An antibody at this site had to pair with exposed carboxylates while also covering the aromatic and aliphatic side chains around them, on a surface of helices and loops. The target was cytochrome c oxidase subunit VIb from Dimargaritaceae, and the binder was an antibody Fv. All structures and binding effects here are model predictions, not experimental findings.

Target sequence: MASNASTEAFPKALNRAERKVCWKARDDLFACLDTQQKPTDDLHHVPAGCAQVYKVYESQCPPAWTDYFIKRRALEIKKAKQLEMMKRLPGNES

Starting Fv: VH: EVQLVESGGGLVQPGGSLRLSCAASGFTISSYNMSWVRQAPGKGLEWVATIGKVGSTTYYLDSVKGRFTISRDSSKNTLYLQMNSLRAEDTAVYYCAPLGIDPFGYWGQGTLVTVSS VL: DIQMTQSPSSLSASVGDRVTITCKASQNVYIFLAWYQQKPGKAPKTLIYLASNLYTGVPSRFSGSGSGTDFTLTISSLQPEDFATYFCLQILTKQPTFGQGTKVEIK

Computed backbone of the complex, before any changes:
């Protein structure tokens, strides 16, 4: 009884269970973004078709992680585009 | 050029209300987590409230919950802080800033709120 | 809540000295920590983001290090314009928290 009254809720650092919920929401968002015709490499734009999934993500993850995971995904997309461009340059076969 | 300009501060009696504005130029405020940070005279920095980007989720310092409301108007590119039931301990300079993980570290110059009889 | 404790609360140093300021978090904040400089009567200025990255225009004599709960801001050779108060901020959680500040005075 008394322990429940002293239990800290979110806004402190996430525990293991809360991290799993946040990671699931991230993965759901990224799956949604992967189905869009224009892959998101813009940190500040979320397609309308993924807005609801983003809302869940924003609510389940610490604010820093929401930005961080999206920045990491955007960087990986940019790196993949640059690698493809390098493969298409003249003299860059094998 | 990025610029943040706070306004709306002033002298108000305890229990009164004020609405602070933070007019942004050079960037779109709805694309960033925007925060209010305050500083009592001679004291340190204290985070007050944040509004998220797409979901517009709001977060508050416990001592201001229920009294303060953060909001924004995208058509005016302006962040707001509605402050009700003001107390002497709310006396501070109020800054707006995009507090985040990216290299976007601009701050306004602040607006003074004085709560006194 | 996550408490941020800075050490020392104040210090005096000479031009050219190496200055070290620490920030300890009550819980793991990973790398989600920033450092700010504030001169009297002025708005804060961002120095460091994500624990160790210099913000644009910040002199290279400033550096940040650490992760988890222990963080350090270092000024390798103190200059007269570095007289200021320095704050750390954790931005991991929905309620970001500042350290109490460290005032650096030039002898």
């Amino acid at each position: 009884m008394a322990s429940n009254a002293s239990t800290e809720a979110f806004p402190k650092a996430l525990n293991r269970a809360e991290r799993k919920v946040c990671w699931k929401a991230r993965d759901d968002l990224f799956a949604c973004l992967d189905t869009q015709q224009k892959p998101t490499d813009d940190l500040h734009h979320v397609p309308a078709g993924c807005a609801q999934v983003y809302k869940v993500y924003e609510s389940q993850c610490p604010p820093a992680w929401t930005d961080y995971f999206i920045k990491r995904r955007a960087l990986e997309i940019k790196k993949a585009k640059q690698l493809e461009m390098m493969k298409r340059l003249p003299g860059n076969e094998s | 050029e990025v610029q943040l300009v706070e306004s709306g501060g002033g002298l108000v009696q305890p229990g009164g209300s004020l609405r602070l504005s933070c007019a942004a130029s050079g960037f779109t405020i709805s694309s960033y987590n925007m925060s209010w940070v305050r500083q009592a005279p001679g004291k340190g920095l204290e985070w007050v409230a944040t509004i998220g980007k797409v979901g517009s989720t709001t977060y508050y310092l416990d001592s201001v919950k229920g009294r303060f409301t953060i909001s924004r108007d995208s058509s005016k590119n302006t962040l707001y802080l509605q402050m009700n039931s003001l107390r002497a301990e709310d006396t501070a300079v109020y800054y707006c800033a995009p507090l985040g993980i990216d290299p976007f570290g601009y701050w306004g110059q602040g607006t003074l709120v004085t709560v006194s009889s | 809540d996550i408490q941020m404790t800075q050490s020392p609360s104040s210090l005096s140093a000479s031009v050219g000295d190496r200055v070290t300021i620490t920030c300890k978090a009550s819980q793991n904040v990973y790398i989600f920590l920033a450092w700010y400089q504030q001169k009297p009567g002025k708005a804060p200025k961002t120095l460091i983001y994500l624990a160790s990255n210099l913000y644009t225009g910040v002199p290279s004599r400033f550096s940040g290090s650490g992760s988890g709960t222990d963080f350090t801001l270092t000024i390798s050779s103190l200059q007269p314009e570095d007289f200021a108060t320095y704050f750390c901020l954790q931005i991991l959680t929905k309620q970001p928290t500042f350290g109490q500040g460290t005032k650096v005075e030039i002898k």

Numbering runs sequentially along each chain. Binder residues are labelled heavy-chain or light-chain, and each variant was built on the best design so far, the baseline.

The first variant changed heavy-chain Ile101 to Met and light-chain Phe32 to Leu. Both original residues touched target Ala64 and Tyr68, with the isoleucine also reaching Asp67 and the phenylalanine Trp65. The predicted complex was far less stable than the baseline. No reliable pose emerged; either change may have loosened the packing on this shared patch.

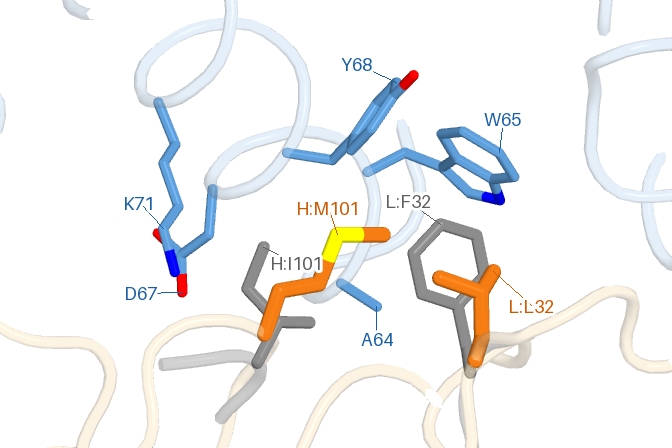
Heavy-chain Ile101 to Met and light-chain Phe32 to Leu near target Ala64, Trp65 and Tyr68, with old side chains gray, new ones orange and target residues blue. The close-ups each come from a single predicted structure, whose polar contacts are dashed; the discussion ignores those that don't recur across predictions.

Heavy-chain Val54 to Arg was paired with light-chain Ile31 to Asn. The valine lay against target Val46 and Tyr54, while the isoleucine grazed Tyr68. Predicted affinity fell, and the binding position was uncertain. A charge on that nonpolar patch may have been costly, though the changes were not separated.

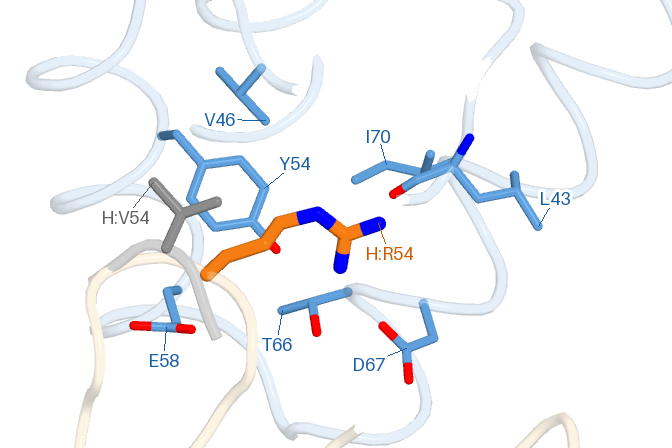
Heavy-chain Val54 to Arg, overlaid on the earlier pose, near target Val46 and Tyr54.

Next came heavy-chain Ser31 to His with light-chain Thr93 to Phe. The serine touched target His44 and hydrogen-bonded to it through its backbone; the threonine rested on Pro11 and Lys12. The binder was predicted to bind worse. It had no dependable pose, so crowding by either ring remained a guess.

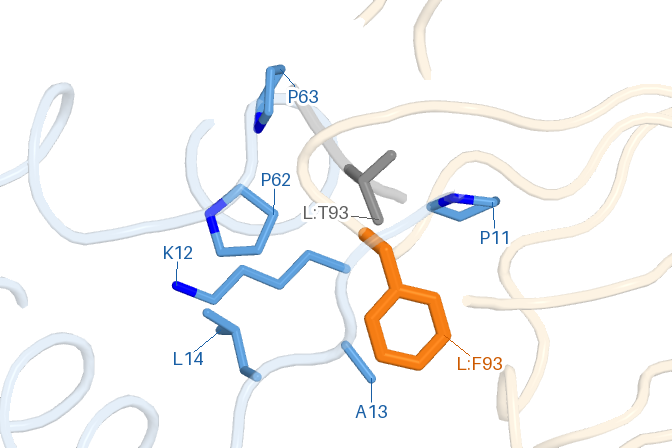
Light-chain Thr93 to Phe near target Pro11 and Lys12.

Heavy-chain Gly55 to Ala altered a CDR-H2 residue whose backbone hydrogen-bonded to target Glu58. The modelled complex appeared less stable and could not be placed confidently. Glycine allows tight approaches and unusual backbone angles, and even a methyl group may have interfered.

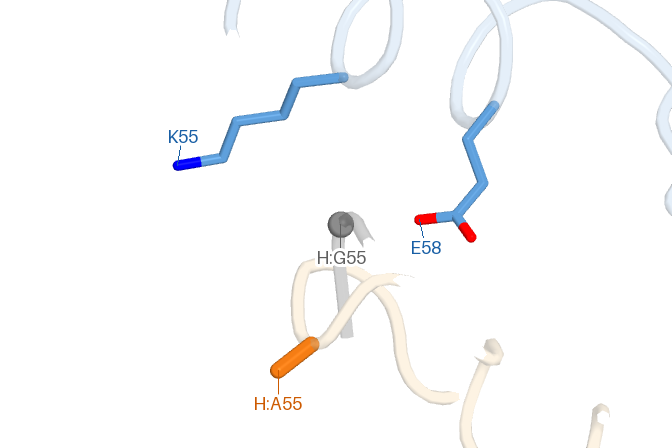
Heavy-chain Gly55 to Ala, overlaid on the earlier pose, near target Lys55 and Glu58.

In CDR-L3, light-chain Thr93 to Glu accompanied light-chain Lys94 to Leu. The threonine contacted target Pro11 and Lys12; the lysine touched Phe10 and Pro63 and hydrogen-bonded to the Ser59 backbone. Computed affinity dropped, with no clear pose. Leucine cannot donate that side-chain bond, but the added acid could also have been responsible.

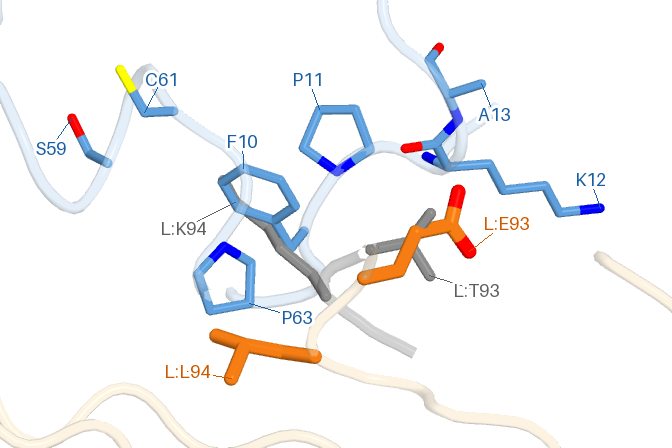
Light-chain Thr93 to Glu and Lys94 to Leu near target Phe10, Pro11, Lys12 and Ser59.

Another variant combined heavy-chain Gly52 to Asp with light-chain Leu92 to Phe. The glycine brushed target Glu58, and the leucine sat on Ala13 and Trp65. Predicted binding was far worse, and the pose was unresolved. Repulsion between the new aspartate and target Glu58 was plausible but not isolated.

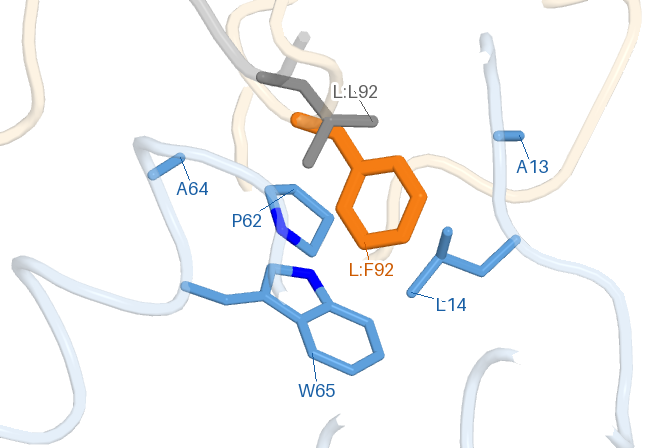
Light-chain Leu92 to Phe near target Ala13 and Trp65.

Heavy-chain Val54 to Ile added a carbon to the side chain facing target Val46 and Tyr54. The complex was predicted to be more stable, and this became the baseline. Isoleucine kept both partners and probably filled the space better, remaining branched and nonpolar where the earlier arginine had brought a charge.

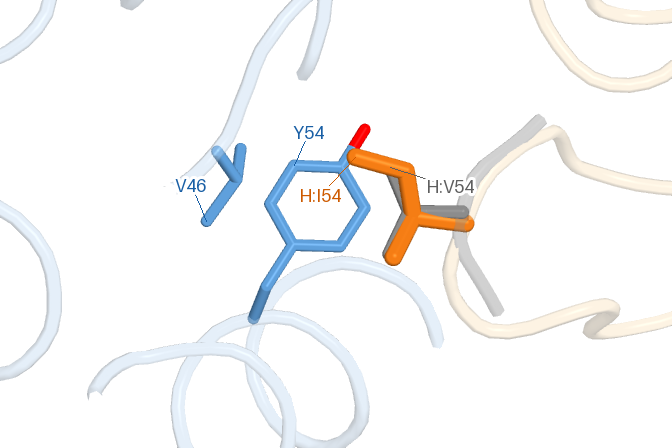
Heavy-chain Val54 to Ile near target Val46 and Tyr54.

Heavy-chain Ser31 to Tyr and heavy-chain Gly55 to Leu replaced residues whose backbones bonded to target His44 and Glu58, respectively. Predicted affinity fell sharply. No trustworthy pose was found, and either bulky side chain might have obstructed a close backbone approach.

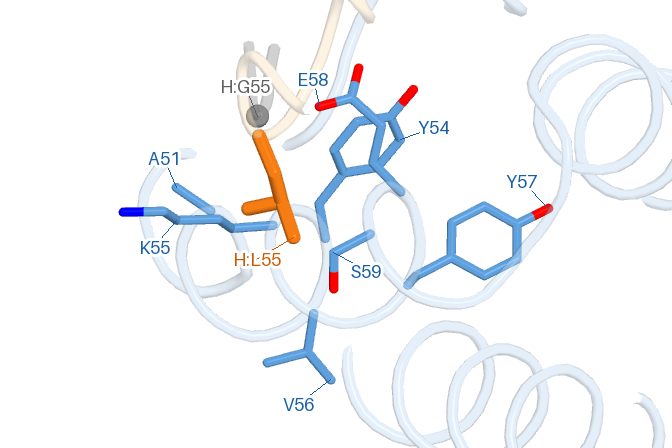
Heavy-chain Gly55 to Leu from the paired variant, overlaid on the earlier pose, near target Tyr54, Lys55 and Glu58.

Heavy-chain Gly55 to Leu was then tried alone, at the same backbone contact with target Glu58. The binder was expected to bind far worse, again without a settled pose. Leucine was therefore enough for a large loss, and with the alanine result it suggested little tolerance for a side chain here.

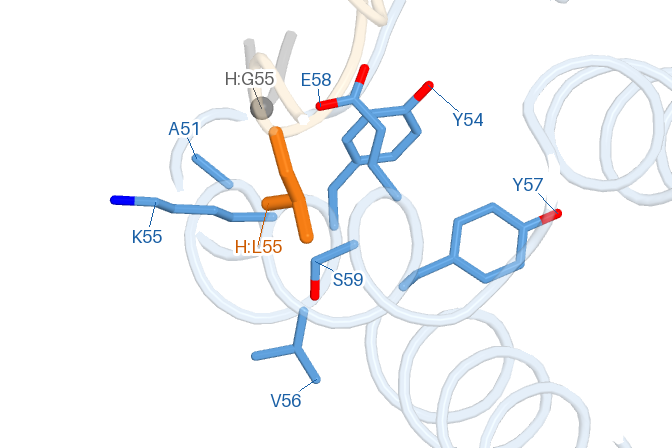
Heavy-chain Gly55 to Leu alone, overlaid on the earlier pose, near target Tyr54, Lys55 and Glu58.

Heavy-chain Lys53 to Arg came with light-chain Ile91 to Gln. The lysine formed a salt bridge with target Asp67 and a backbone hydrogen bond to Glu58; the isoleucine touched Ala64. The computed complex was less stable, its arrangement uncertain. Arginine kept the charge, so its shape or the glutamine's polarity may have been at fault.

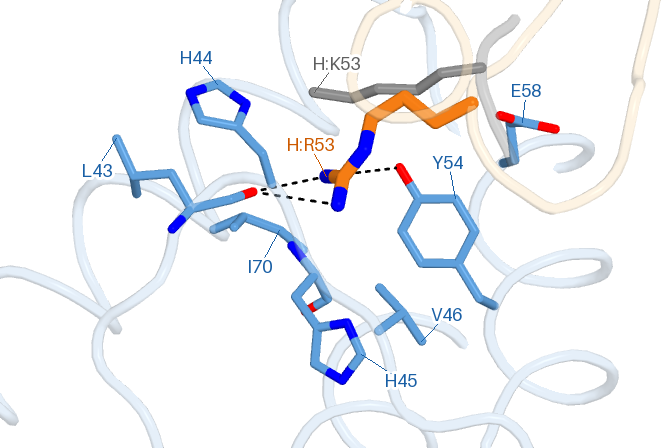
Heavy-chain Lys53 to Arg near target Leu43, Tyr54 and Glu58.

Heavy-chain Asp102 to Leu removed a negative charge lying close to target Asp67. Modelled affinity fell steeply, and no convincing pose remained. The like-charge contact did not explain this; the aspartate may have supported the shape of CDR-H3.

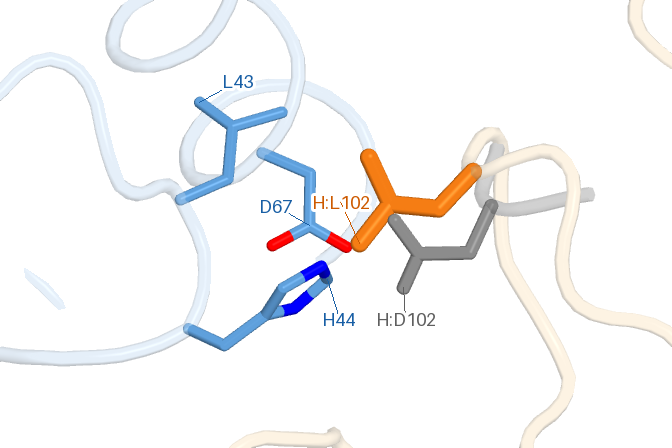
Heavy-chain Asp102 to Leu near target His44 and Asp67.

Heavy-chain Asn33 to Tyr was combined with light-chain Leu92 to Trp. The asparagine hydrogen-bonded to target Asp67; the leucine touched Pro11, Ala13 and Trp65, bonding to the last through its backbone. The binder was predicted to bind better and became the baseline. The tyrosine lay against target Glu58, Pro63 and Asp67 and hydrogen-bonded to Thr66, while the tryptophan kept the Ala13 and Trp65 contacts but lost Pro11. Elsewhere, light-chain Thr93 reached target Ala13, and heavy-chain Tyr59 lost a bond to the target Glu58 backbone. Broader aromatic packing probably helped, though neither change could be credited alone.

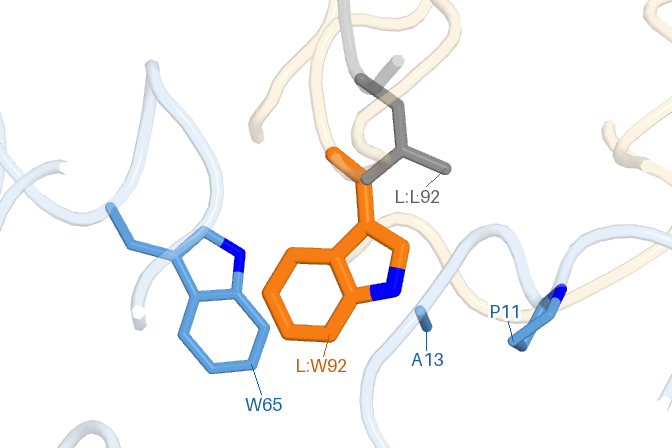
Light-chain Leu92 to Trp near target Pro11, Ala13 and Trp65.

Heavy-chain Tyr32 to Pro went with heavy-chain Ile101 to Leu. The tyrosine rested on target His44, and the isoleucine on Ala64, Asp67, Tyr68 and Lys71. The predicted complex was much less stable. Proline made no lasting target contact and leucine no longer reached Lys71, although heavy-chain Tyr59 regained its bond. Either packing loss could have mattered.

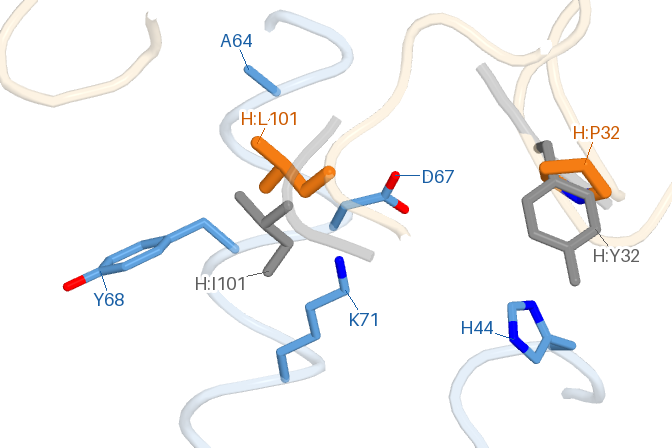
Heavy-chain Tyr32 to Pro and Ile101 to Leu near target His44, Tyr68 and Lys71.

Heavy-chain Tyr32 to Asn changed only the residue resting on target His44. Predicted affinity fell a long way. Asparagine scarcely reached the histidine, heavy-chain Ile54 lost target Val46, and heavy-chain Gly55 and Ser56 lost their bonds to target Glu58. Bonds gained by heavy-chain Tyr59 and light-chain Lys94 did not compensate. The ring apparently helped seat the wider heavy-chain surface, consistent with the proline variant.

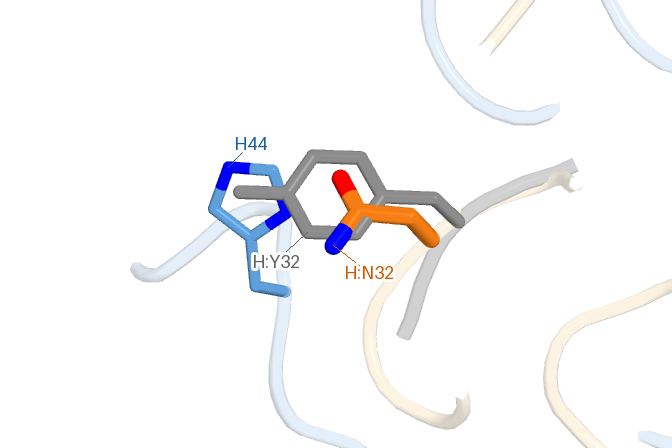
Heavy-chain Tyr32 to Asn near target His44.

Light-chain Phe32 to Gly was paired with light-chain Gln95 to Phe. The original phenylalanine covered target Ala64 and Tyr68, while the glutamine only skimmed Phe10. Computed binding was far worse, with no firm pose. Losing the ring was a likely cost, as in the earlier leucine variant, but both tests included a second change.

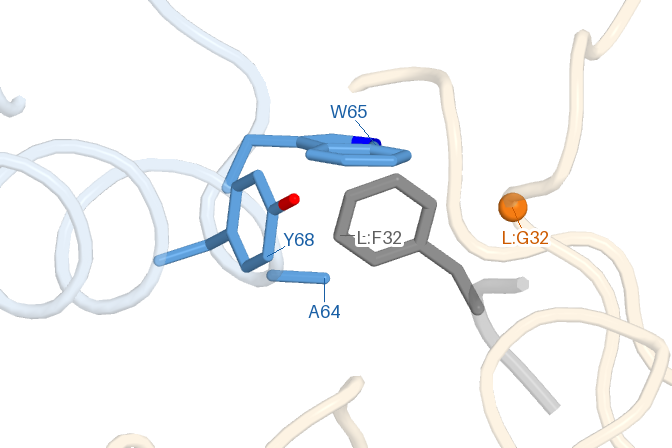
Light-chain Phe32 to Gly near target Ala64, Trp65 and Tyr68.

Heavy-chain Ser31 to Ala was tried with light-chain Lys94 to Arg. The serine touched target His44 and bonded to it through its backbone; the lysine now lay on Pro62. The modelled complex appeared more stable, and both changes were kept. Alanine preserved both histidine contacts, while arginine stayed on Pro62 and hydrogen-bonded to the target backbone at Ser59 and Gln60. Its multiple donors offered a plausible explanation, though alanine may also have contributed.

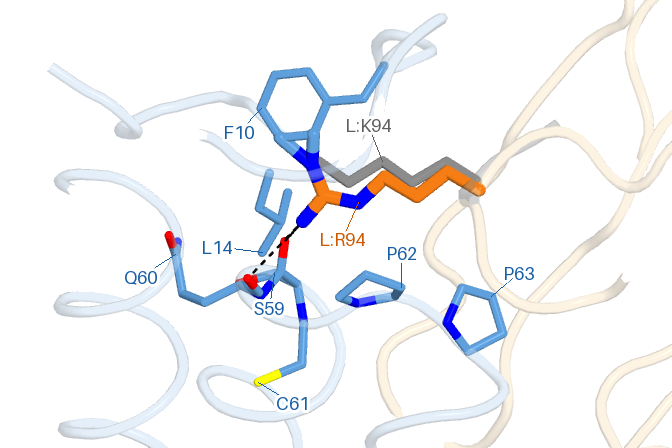
Light-chain Lys94 to Arg near target Ser59, Gln60 and Pro62.

That variant was the best overall, carrying heavy-chain Ala31, Tyr33 and Ile54 and light-chain Trp92 and Arg94. It was predicted to bind far better than the starting Fv, with moderate confidence in the interface.

Final Fv: VH: EVQLVESGGGLVQPGGSLRLSCAASGFTISAYYMSWVRQAPGKGLEWVATIGKIGSTTYYLDSVKGRFTISRDSSKNTLYLQMNSLRAEDTAVYYCAPLGIDPFGYWGQGTLVTVSS VL: DIQMTQSPSSLSASVGDRVTITCKASQNVYIFLAWYQQKPGKAPKTLIYLASNLYTGVPSRFSGSGSGTDFTLTISSLQPEDFATYFCLQIWTRQPTFGQGTKVEIK

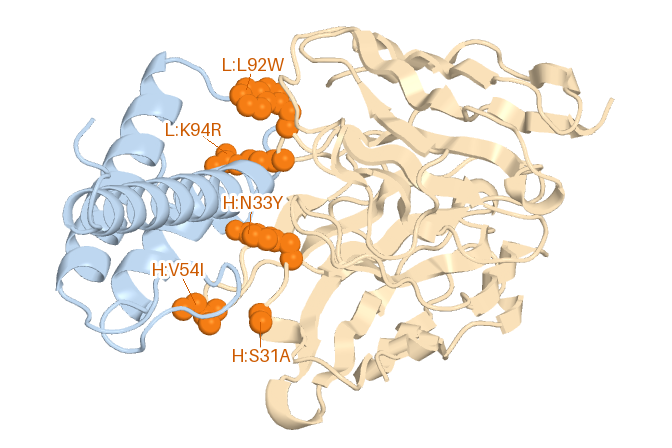
The final complex, with the target pale blue, the binder pale orange and side chains differing from the start as orange spheres.

The predictions favored a heavy-chain CDR-H2 backbone close to target Glu58, with Gly55 left bare, Ile54 on the target's Val46 and Tyr54, and Lys53 paired with target Asp67. They also favored the heavy-chain Tyr32 ring on target His44 and retention of heavy-chain Asp102. Evidence from paired changes supported a small residue at heavy-chain 31, aromatics at heavy-chain 33 and light-chain 92, arginine at light-chain 94 bonding to the target backbone, and heavy-chain Ile101 and light-chain Phe32 over target Ala64 and Tyr68. The clearest things to avoid were a side chain at heavy-chain 55, loss of the ring at heavy-chain 32, and leucine in place of the acid at heavy-chain 102.